# Side-chain substitutions in a minibinder against a DinB-like domain-containing protein

The target is a DinB-like domain-containing protein.

Target sequence: MVHVKDVLADQLLANANDPSWYMPFSDAVKDLSEREAFWKPNEECNSIAEIVQHLLYWNSTWQTRYKESHVNAVPAIGDNNKSFMLSDNQTFDELREKLLEKLLQWQTLINEEKVESDVVGFPVSAKWWEVLANVTTHNAYHIGQIIYIRKLQQSFDNK

Starting binder: RRRRSRREVSPGDFGDDEFALLFALRKGRDDPDEAIAALAAVAEWMGESEADAIDYALDLLEANGWEGAITPAVWQALEDRADEVR

Modelled complex:
């Protein structure tokens, strides 16, 4: 029998470092230099570093809310643009290590009873497995953006 | 011309507010009363007026081409509700 927790754990591992259906985060950023990580295609695009910070913010936030069993364990961000903001001294090596660690930490947190429980403090009725399913697809969505930015960068650099 | 949210819509950059709004729309996708009640709860959670939350929710659907996520009856009911409470 397949349990929801096993599907979630499999997908979160695929996000992190298990190359099953798509390139995981670890491979997507492999050998990426600091210069490449902070490159922006234009003023309207995020850099890979900003995207990784955004993923770190949301995985950390939902892990804290999940562990504390309440959405208010981390206050609403208000302006989602803040989730992309880098610190002045932030290196990409620090960001990649932190995000990979956070993505893998889901493996220790996923619990059958808890993923089937209610998300307390959320204004709409939801189960934790619904939230975590969104976390997995959100991770994959942005990993896809990372891969695409690298392809653009390689095309520009080879000219 | 449909009413427009005062908040700028940024496709693909979803935070807490967008997540809650989309959950509310999904819950009430074919039930006008449920959609109205869910969006009223989200508006309170966001610290916004009910009309502004509805406007933003519908703008979010339009900006992403997701008009089919709710039925036309729900869509009309939400527009009517926003006009009523504005």
């Amino acid at each position: 029998m397949v349990h929801v927790k096993d599907v979630l754990a499999d997908q979160l591992l695929a996000n992190a470092n298990d190359p099953s259906w798509y390139m995981p985060f670890s491979d997507a950023v492999k050998d990426l230099s600091e210069r490449e990580a902070f490159w922006k295609p234009n003023e309207e695009c995020n850099s890979i570093a900003e995207i990784v910070q955004h993923l770190l913010y949301w995985n950390s936030t939902w892990q804290t809310r999940y562990k504390e069993s309440h959405v208010n364990a981390v206050p609403a961000i208000g302006d989602n643009n803040k989730s992309f903001m880098l610190s002045d001294n932030q290196t990409f090596d620090e960001l990649r290590e932190k995000l990979l660690e956070k993505l893998l930490q889901w493996q220790t947190l996923i619990n059958e009873e808890k993923v089937e429980s209610d998300v307390v403090g959320f204004p709409v009725s939801a189960k934790w497995w619904e939230v975590l399913a969104n976390v997995t697809t959100h991770n994959a969505y942005h990993i896809g953006q990372i891969i695409y930015i690298r392809k653009l960068q390689q095309s520009f650099d080879n000219k | 011309r449909r009413r427009r949210s005062r908040r700028e819509v940024s496709p693909g950059d979803f935070g807490d507010d967008e997540f809650a709004l989309l959950f509310a729309l999904r819950k009430g996708r074919d039930d006008p009363d449920e959609a109205i009640a869910a969006l009223a709860a989200v508006a309170e959670w966001m610290g916004e007026s009910e009309a502004d939350a509805i406007d933003y929710a519908l703008d979010l659907l339009e900006a992403n081409g997701w008009e089919g996520a709710i039925t036309p009856a729900v869509w009309q009911a939400l527009e009517d509700r926003a006009d009523e409470v504005r």

All structures here are computed, and every effect on binding is a judgement drawn from the predicted interface, not a measurement.

## Round 1: R3P+F19L+F23W+G28A

R3P+F19L+F23W+G28A is predicted to be advantageous, and the variant becomes the incumbent. In the binder's first helix, Trp23 keeps the contacts of Phe23 with target Phe122, Val124, Ala126 and Glu130, and also reaches Val131. Leu19 gives up those of Phe19 with target Trp62, Phe122 and Asn134, while positions 3 and 28 make no lasting contact. The binder repositions, bringing its Asp13 near the like-charged target Asp79, and its Trp45 against target Phe122 and into a hydrogen bond with the Gly121 backbone. Fuller aromatic coverage of this largely hydrophobic patch may explain the gain, though no substitution can be credited alone.

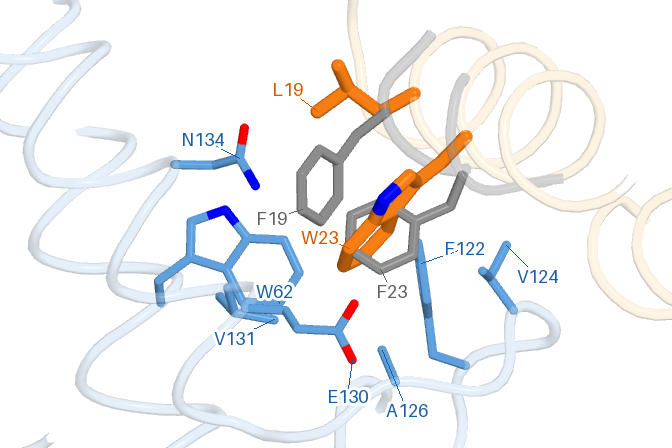
F23W and F19L near target Trp62, Phe122, Val124 and Val131, with old side chains in gray, new ones in orange and target residues in blue. Only one of the repeated predictions is pictured each time, with dashes for its possible hydrogen bonds; a bond that most other predictions lack is treated as absent in the text.

## Round 2: P11K+A24G

The pair P11K+A24G is also predicted to be advantageous and is carried forward. Binder loop position 11 stays clear of the target, and position 24, in the first helix, only grazes target Val124 as either alanine or glycine. The contacts do not account for the improvement.

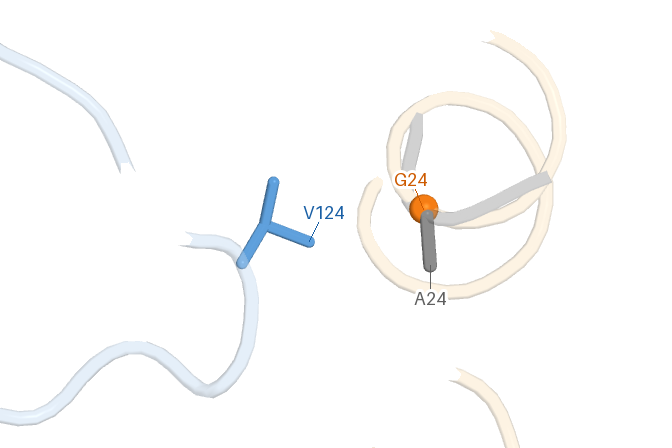
A24G beside target Val124.

## Round 3: G15V+G24V

G15V+G24V is predicted to be severely damaging and is discarded. The binder's loop residue Gly15 brushes target Trp58, Ile77 and Asn80, whereas Val15 presses against Asp79 and Asn80. Val24 rests more fully on target Val124. Meanwhile, binder Asp16 loses its hydrogen bond to the target Ile77 backbone, and binder Lys27 and Trp45 part from target Val124 and Phe122, respectively. Branched side chains may act as wedges where glycine allows a close approach.

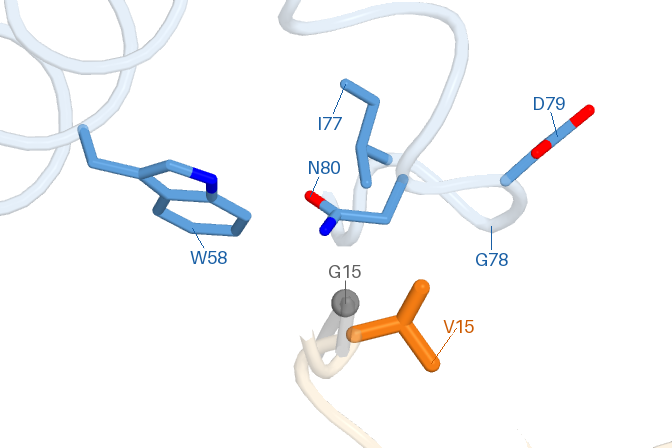
G15V with target Trp58, Ile77, Asp79 and Asn80.

## Round 4: A41K

A41K is predicted to be tolerated, with no clear change, so the incumbent stands. In the binder's second helix, lysine lies against target Pro123, which alanine only skims. The added contact brings no evident benefit, perhaps because proline offers the charge no partner.

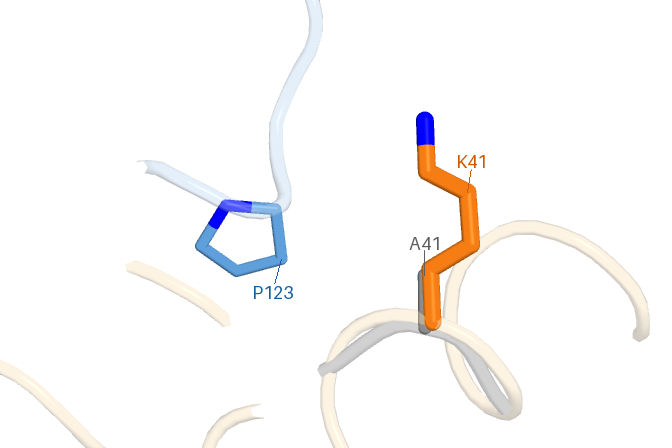
A41K beside target Pro123.

## Round 5: R6K+W66M

With R6K+W66M, the change is predicted to be advantageous, giving a new incumbent. Both positions lie in binder loops, and neither engages the target before or after. Binder Asp13 gains a backbone hydrogen bond to target Asn80, a contact also seen in the starting design. Any influence is presumably indirect.

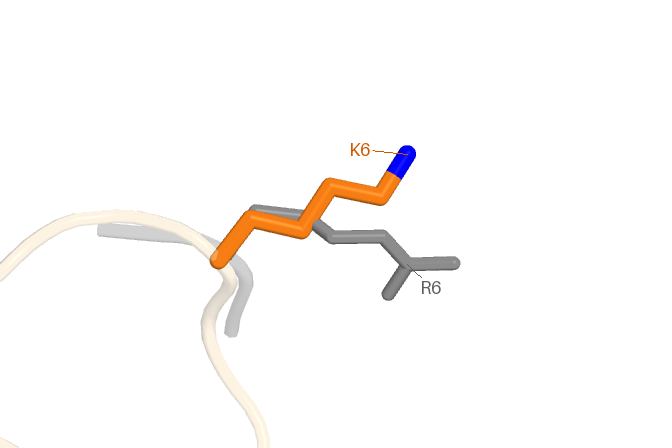
R6K, with no target residue near enough to draw.

## Round 6: R2K

R2K is predicted to be tolerated, leaving the interface about as favorable as the incumbent's, and is not retained. It exchanges one positive side chain for another in the binder's N-terminal loop, where neither holds a contact with the target.

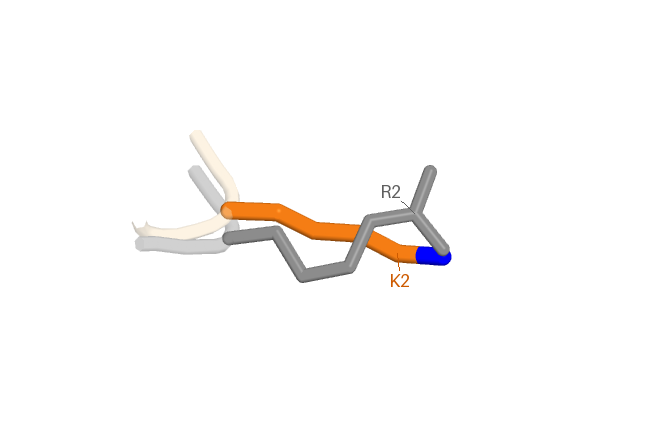
R2K, with no target residue within drawing range.

## Round 7: G68S+A73E

The combination G68S+A73E is predicted to be neutral, and the incumbent is unchanged. Binder position 68, in a loop, and position 73, in the fourth helix, remain off the interface, so the new hydroxyl and carboxylate find no partner on the target.

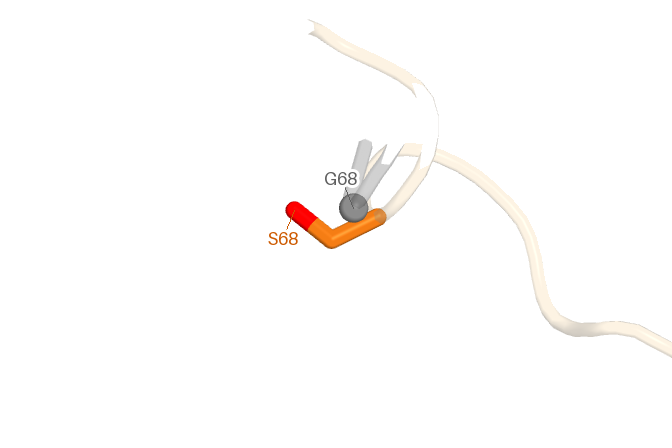
G68S, with no target residue close enough to show.

## Round 8: D13N+K27R

D13N+K27R is predicted to be damaging and is set aside. Binder Lys27, in the first helix, lies against target Val124, hydrogen-bonds to the Ser125 backbone and forms a salt bridge with Glu130; arginine reproduces all of this. In the binder loop, Asp13 touches target Phe84 and bonds to Asn80 through its backbone, whereas Asn13 keeps the Phe84 contact, rests against Asn80 and hydrogen-bonds to Asn80 and Asn81. These contacts do not explain the decline, which could reflect the lost negative charge or the bulkier arginine.

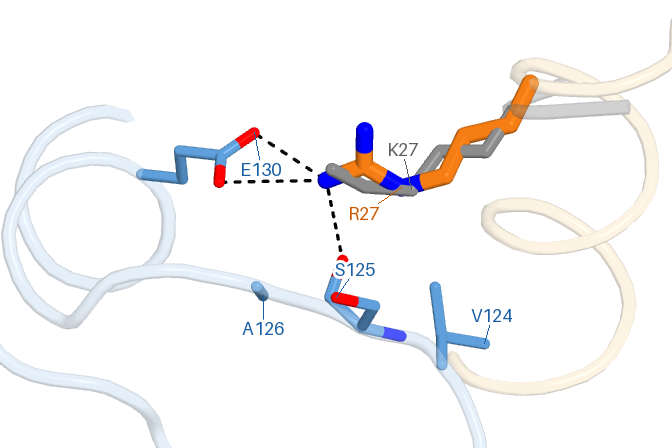
K27R with target Val124, Ser125 and Glu130.

## Round 9: E8R+A20V+W23M+G24A

For E8R+A20V+W23M+G24A, the effect is predicted to be strongly damaging, and the incumbent stays. Binder Met23 retains target Phe122 and Val124 but misses Ala126, Glu130 and Val131, which the tryptophan covers. Val20 adds target Pro123 to the Phe122 contact of Ala20, Ala24 grazes Val124 as glycine does, and Arg8 is away from the interface. Binder Trp45 also loses target Gly121 and Phe122. Removing the broad indole ring is a plausible cause, although crowding by Val20 could contribute.

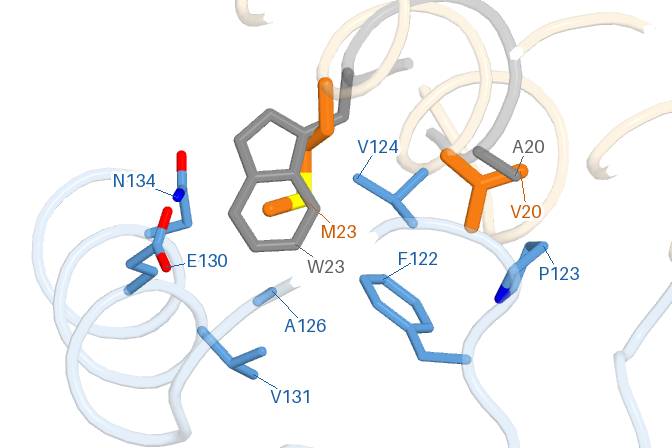
W23M and A20V among target Phe122, Pro123, Val124, Ala126, Glu130 and Val131.

## Round 10: F14M+D16S+A20F+A41G

F14M+D16S+A20F+A41G is predicted to be severely damaging and is dropped. In the binder's first helix, Asp16 sits against target Trp58 and Ala76, forms a salt bridge with Arg65 and hydrogen-bonds to the Ile77 backbone. The short, neutral Ser16 merely contacts target Trp58 and Trp62. Phe20 reaches beyond target Phe122 to Trp62 and Val131. Met14 trades the backbone hydrogen bond between Phe14 and target Asn80 for glancing contacts, while Gly41 still skims target Pro123.

The binder settles differently: its Asp17 takes over target Arg65 and its Gly15 bonds to Asn80, but its Trp23 leaves target Phe122 and Val124, and its Asp13 leaves Phe84. Losing an acidic anchor while adding bulk at position 20 may force this rearrangement.

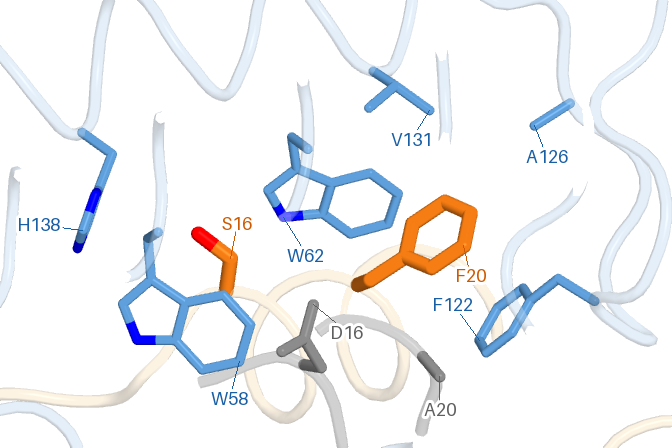
D16S and A20F near target Trp58, Trp62, Phe122 and Val131, with the old binder laid onto the new pose.

## Round 11: F14L+W45S

A heavily damaging effect is predicted for F14L+W45S, which is not adopted. Binder Trp45, in the second helix, lies across target Phe122 and Pro123 and hydrogen-bonds to the Gly121 backbone; serine keeps only Pro123. Leu14 lacks the backbone bond to target Asn80, merely brushing it and Trp58. Binder Ala20 gains target Pro123, but binder Lys27 slips off target Val124. Serine is probably too small to replace a ring that supplies both surface and a hydrogen-bond donor.

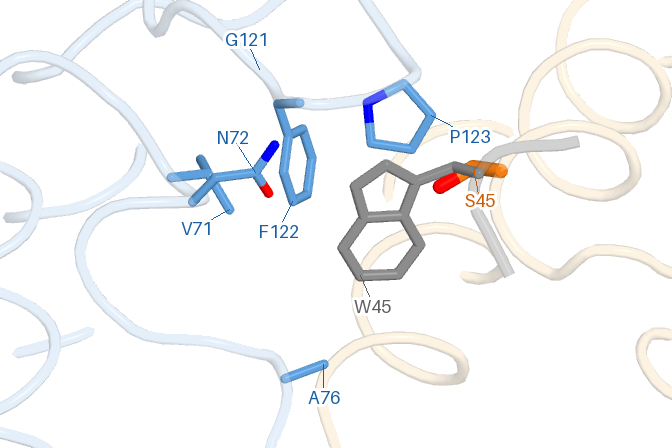
W45S with target Gly121, Phe122 and Pro123.

## Round 12: K27V+W45R

K27V+W45R is predicted to be severely damaging, so the incumbent remains. Binder Val27, short and uncharged, loses the lysine's hold on target Val124, Ser125 and Glu130. Arg45 keeps target Pro123 but forfeits Gly121 and Phe122, and brings a positive charge near target Arg65. Binder Trp23 loses target Val131 while gaining a bond to the Ser125 backbone, and binder Ala20 meets target Pro123. Together with the serine variant, this suggests that position 45 needs aromatic character, although neither round isolates it.

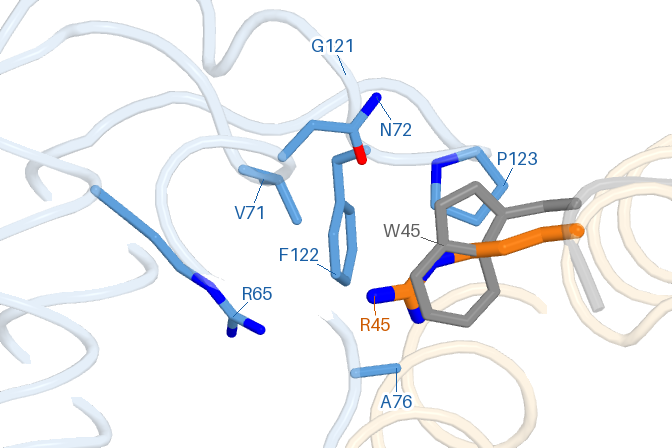
W45R near target Arg65, Gly121, Phe122 and Pro123.

## Round 13: V42A

V42A is predicted to be advantageous and joins the incumbent. In the binder's second helix, valine bears against target Pro123, whereas alanine only grazes it. Binder Ala20 now contacts that proline, and binder Asp13 gains hydrogen bonds to target His54 and His138. As the sole substitution, V42A earns the credit; trimming the side chain probably lets the binder seat more snugly.

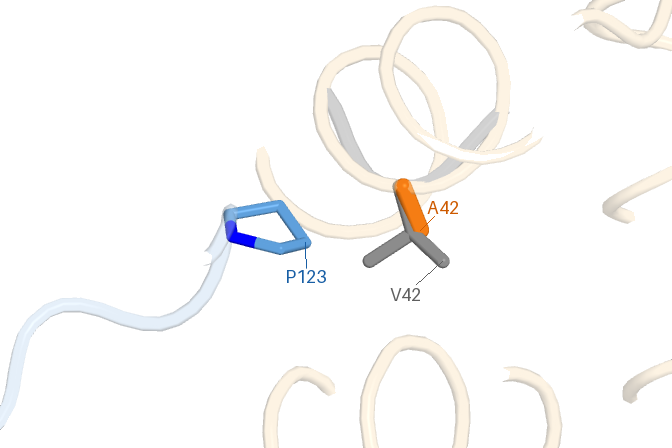
V42A beside target Pro123.

## Round 14: F14Y+D16E

The pair F14Y+D16E is predicted to be damaging and is not kept. Binder Glu16 preserves the aspartate's contacts with target Trp58, Arg65, Ala76 and Ile77. Tyr14 makes a backbone hydrogen bond to target Asn80, which Phe14 only brushes in this incumbent. However, binder Asp13 loses hydrogen bonds to target His138 and His142, and binder Ala20 loses target Phe122. The longer acid or the added hydroxyl may nudge the loop out of register.

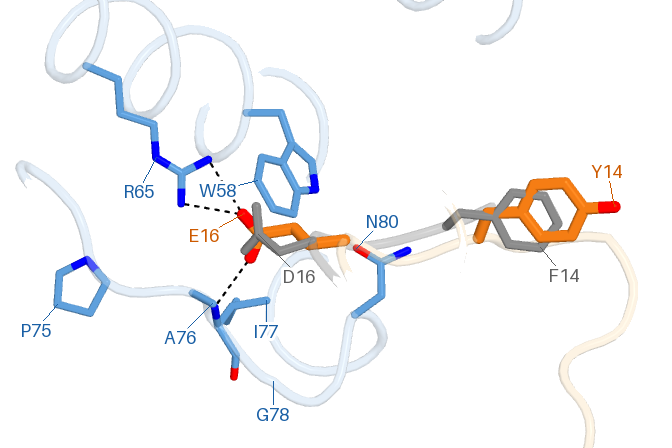
D16E and F14Y with target Trp58, Arg65, Ala76, Ile77 and Asn80.

## Round 15: F14D+K27R

F14D+K27R is predicted to be strongly damaging, and the incumbent holds. Binder Arg27 again preserves the lysine's hydrogen bond and salt bridge, though it rests less fully against target Ser125. Asp14 contacts target Phe84 in place of Asn80, and neighboring binder Asp13 loses its bonds to target His54, Asn80 and His138. Another carboxylate may unsettle this loop, but arginine cannot be cleared, since both variants containing it fare worse.

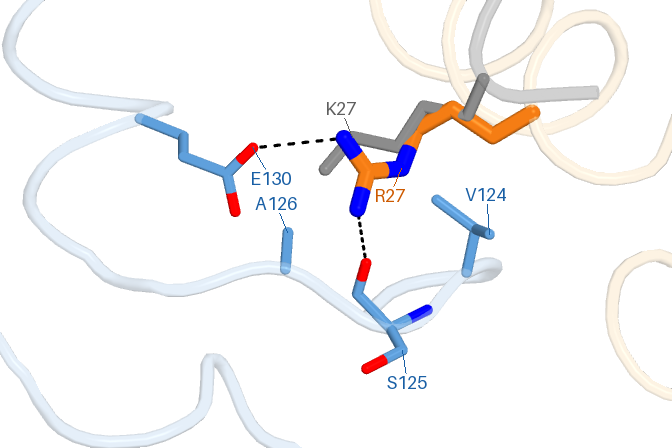
K27R beside target Val124, Ser125, Ala126 and Glu130.

## The resulting design

The best design is the incumbent from round 13, carrying R3P+R6K+P11K+F19L+F23W+A24G+G28A+V42A+W66M. Its interface is modelled with confidence and is predicted to be far more favorable than the starting one.

Final binder: RRPRSKREVSKGDFGDDELALLWGLRKARDDPDEAIAALAAAAEWMGESEADAIDYALDLLEANGMEGAITPAVWQALEDRADEVR

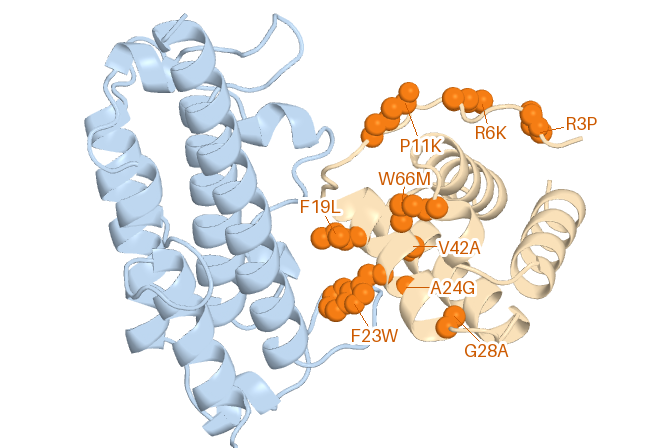
The final complex, with the target in pale blue, the binder in pale orange and side chains that differ from the start as orange spheres.

## What the target asks of a binder

The predictions favor large aromatic side chains around the target loop from Gly121 to Ala126. Binder Trp23 covers target Phe122, Val124, Ala126, Glu130 and Val131, while binder Trp45 meets target Ala76, Phe122 and Pro123 and bonds to the Gly121 backbone.

They also favor specific charged anchors. Binder Asp13 hydrogen-bonds to target His54, Asn80, His138 and His142. Binder Asp16 pairs with target Arg65 and the Ile77 backbone, and binder Lys27 with target Glu130 and the Ser125 backbone. Even conservative replacements at these positions appear only in less favorable variants, as do all replacements of binder Phe14.

Around these anchors, the models prefer small residues: glycine at binder positions 15 and 24, and alanine at 20 and 42. The evidence is most direct at 42, since the other preferences rest on combined substitutions. On these predictions, a designer should avoid bulk at those positions, loss of either tryptophan, a positive charge at 45 and an additional acid at 14.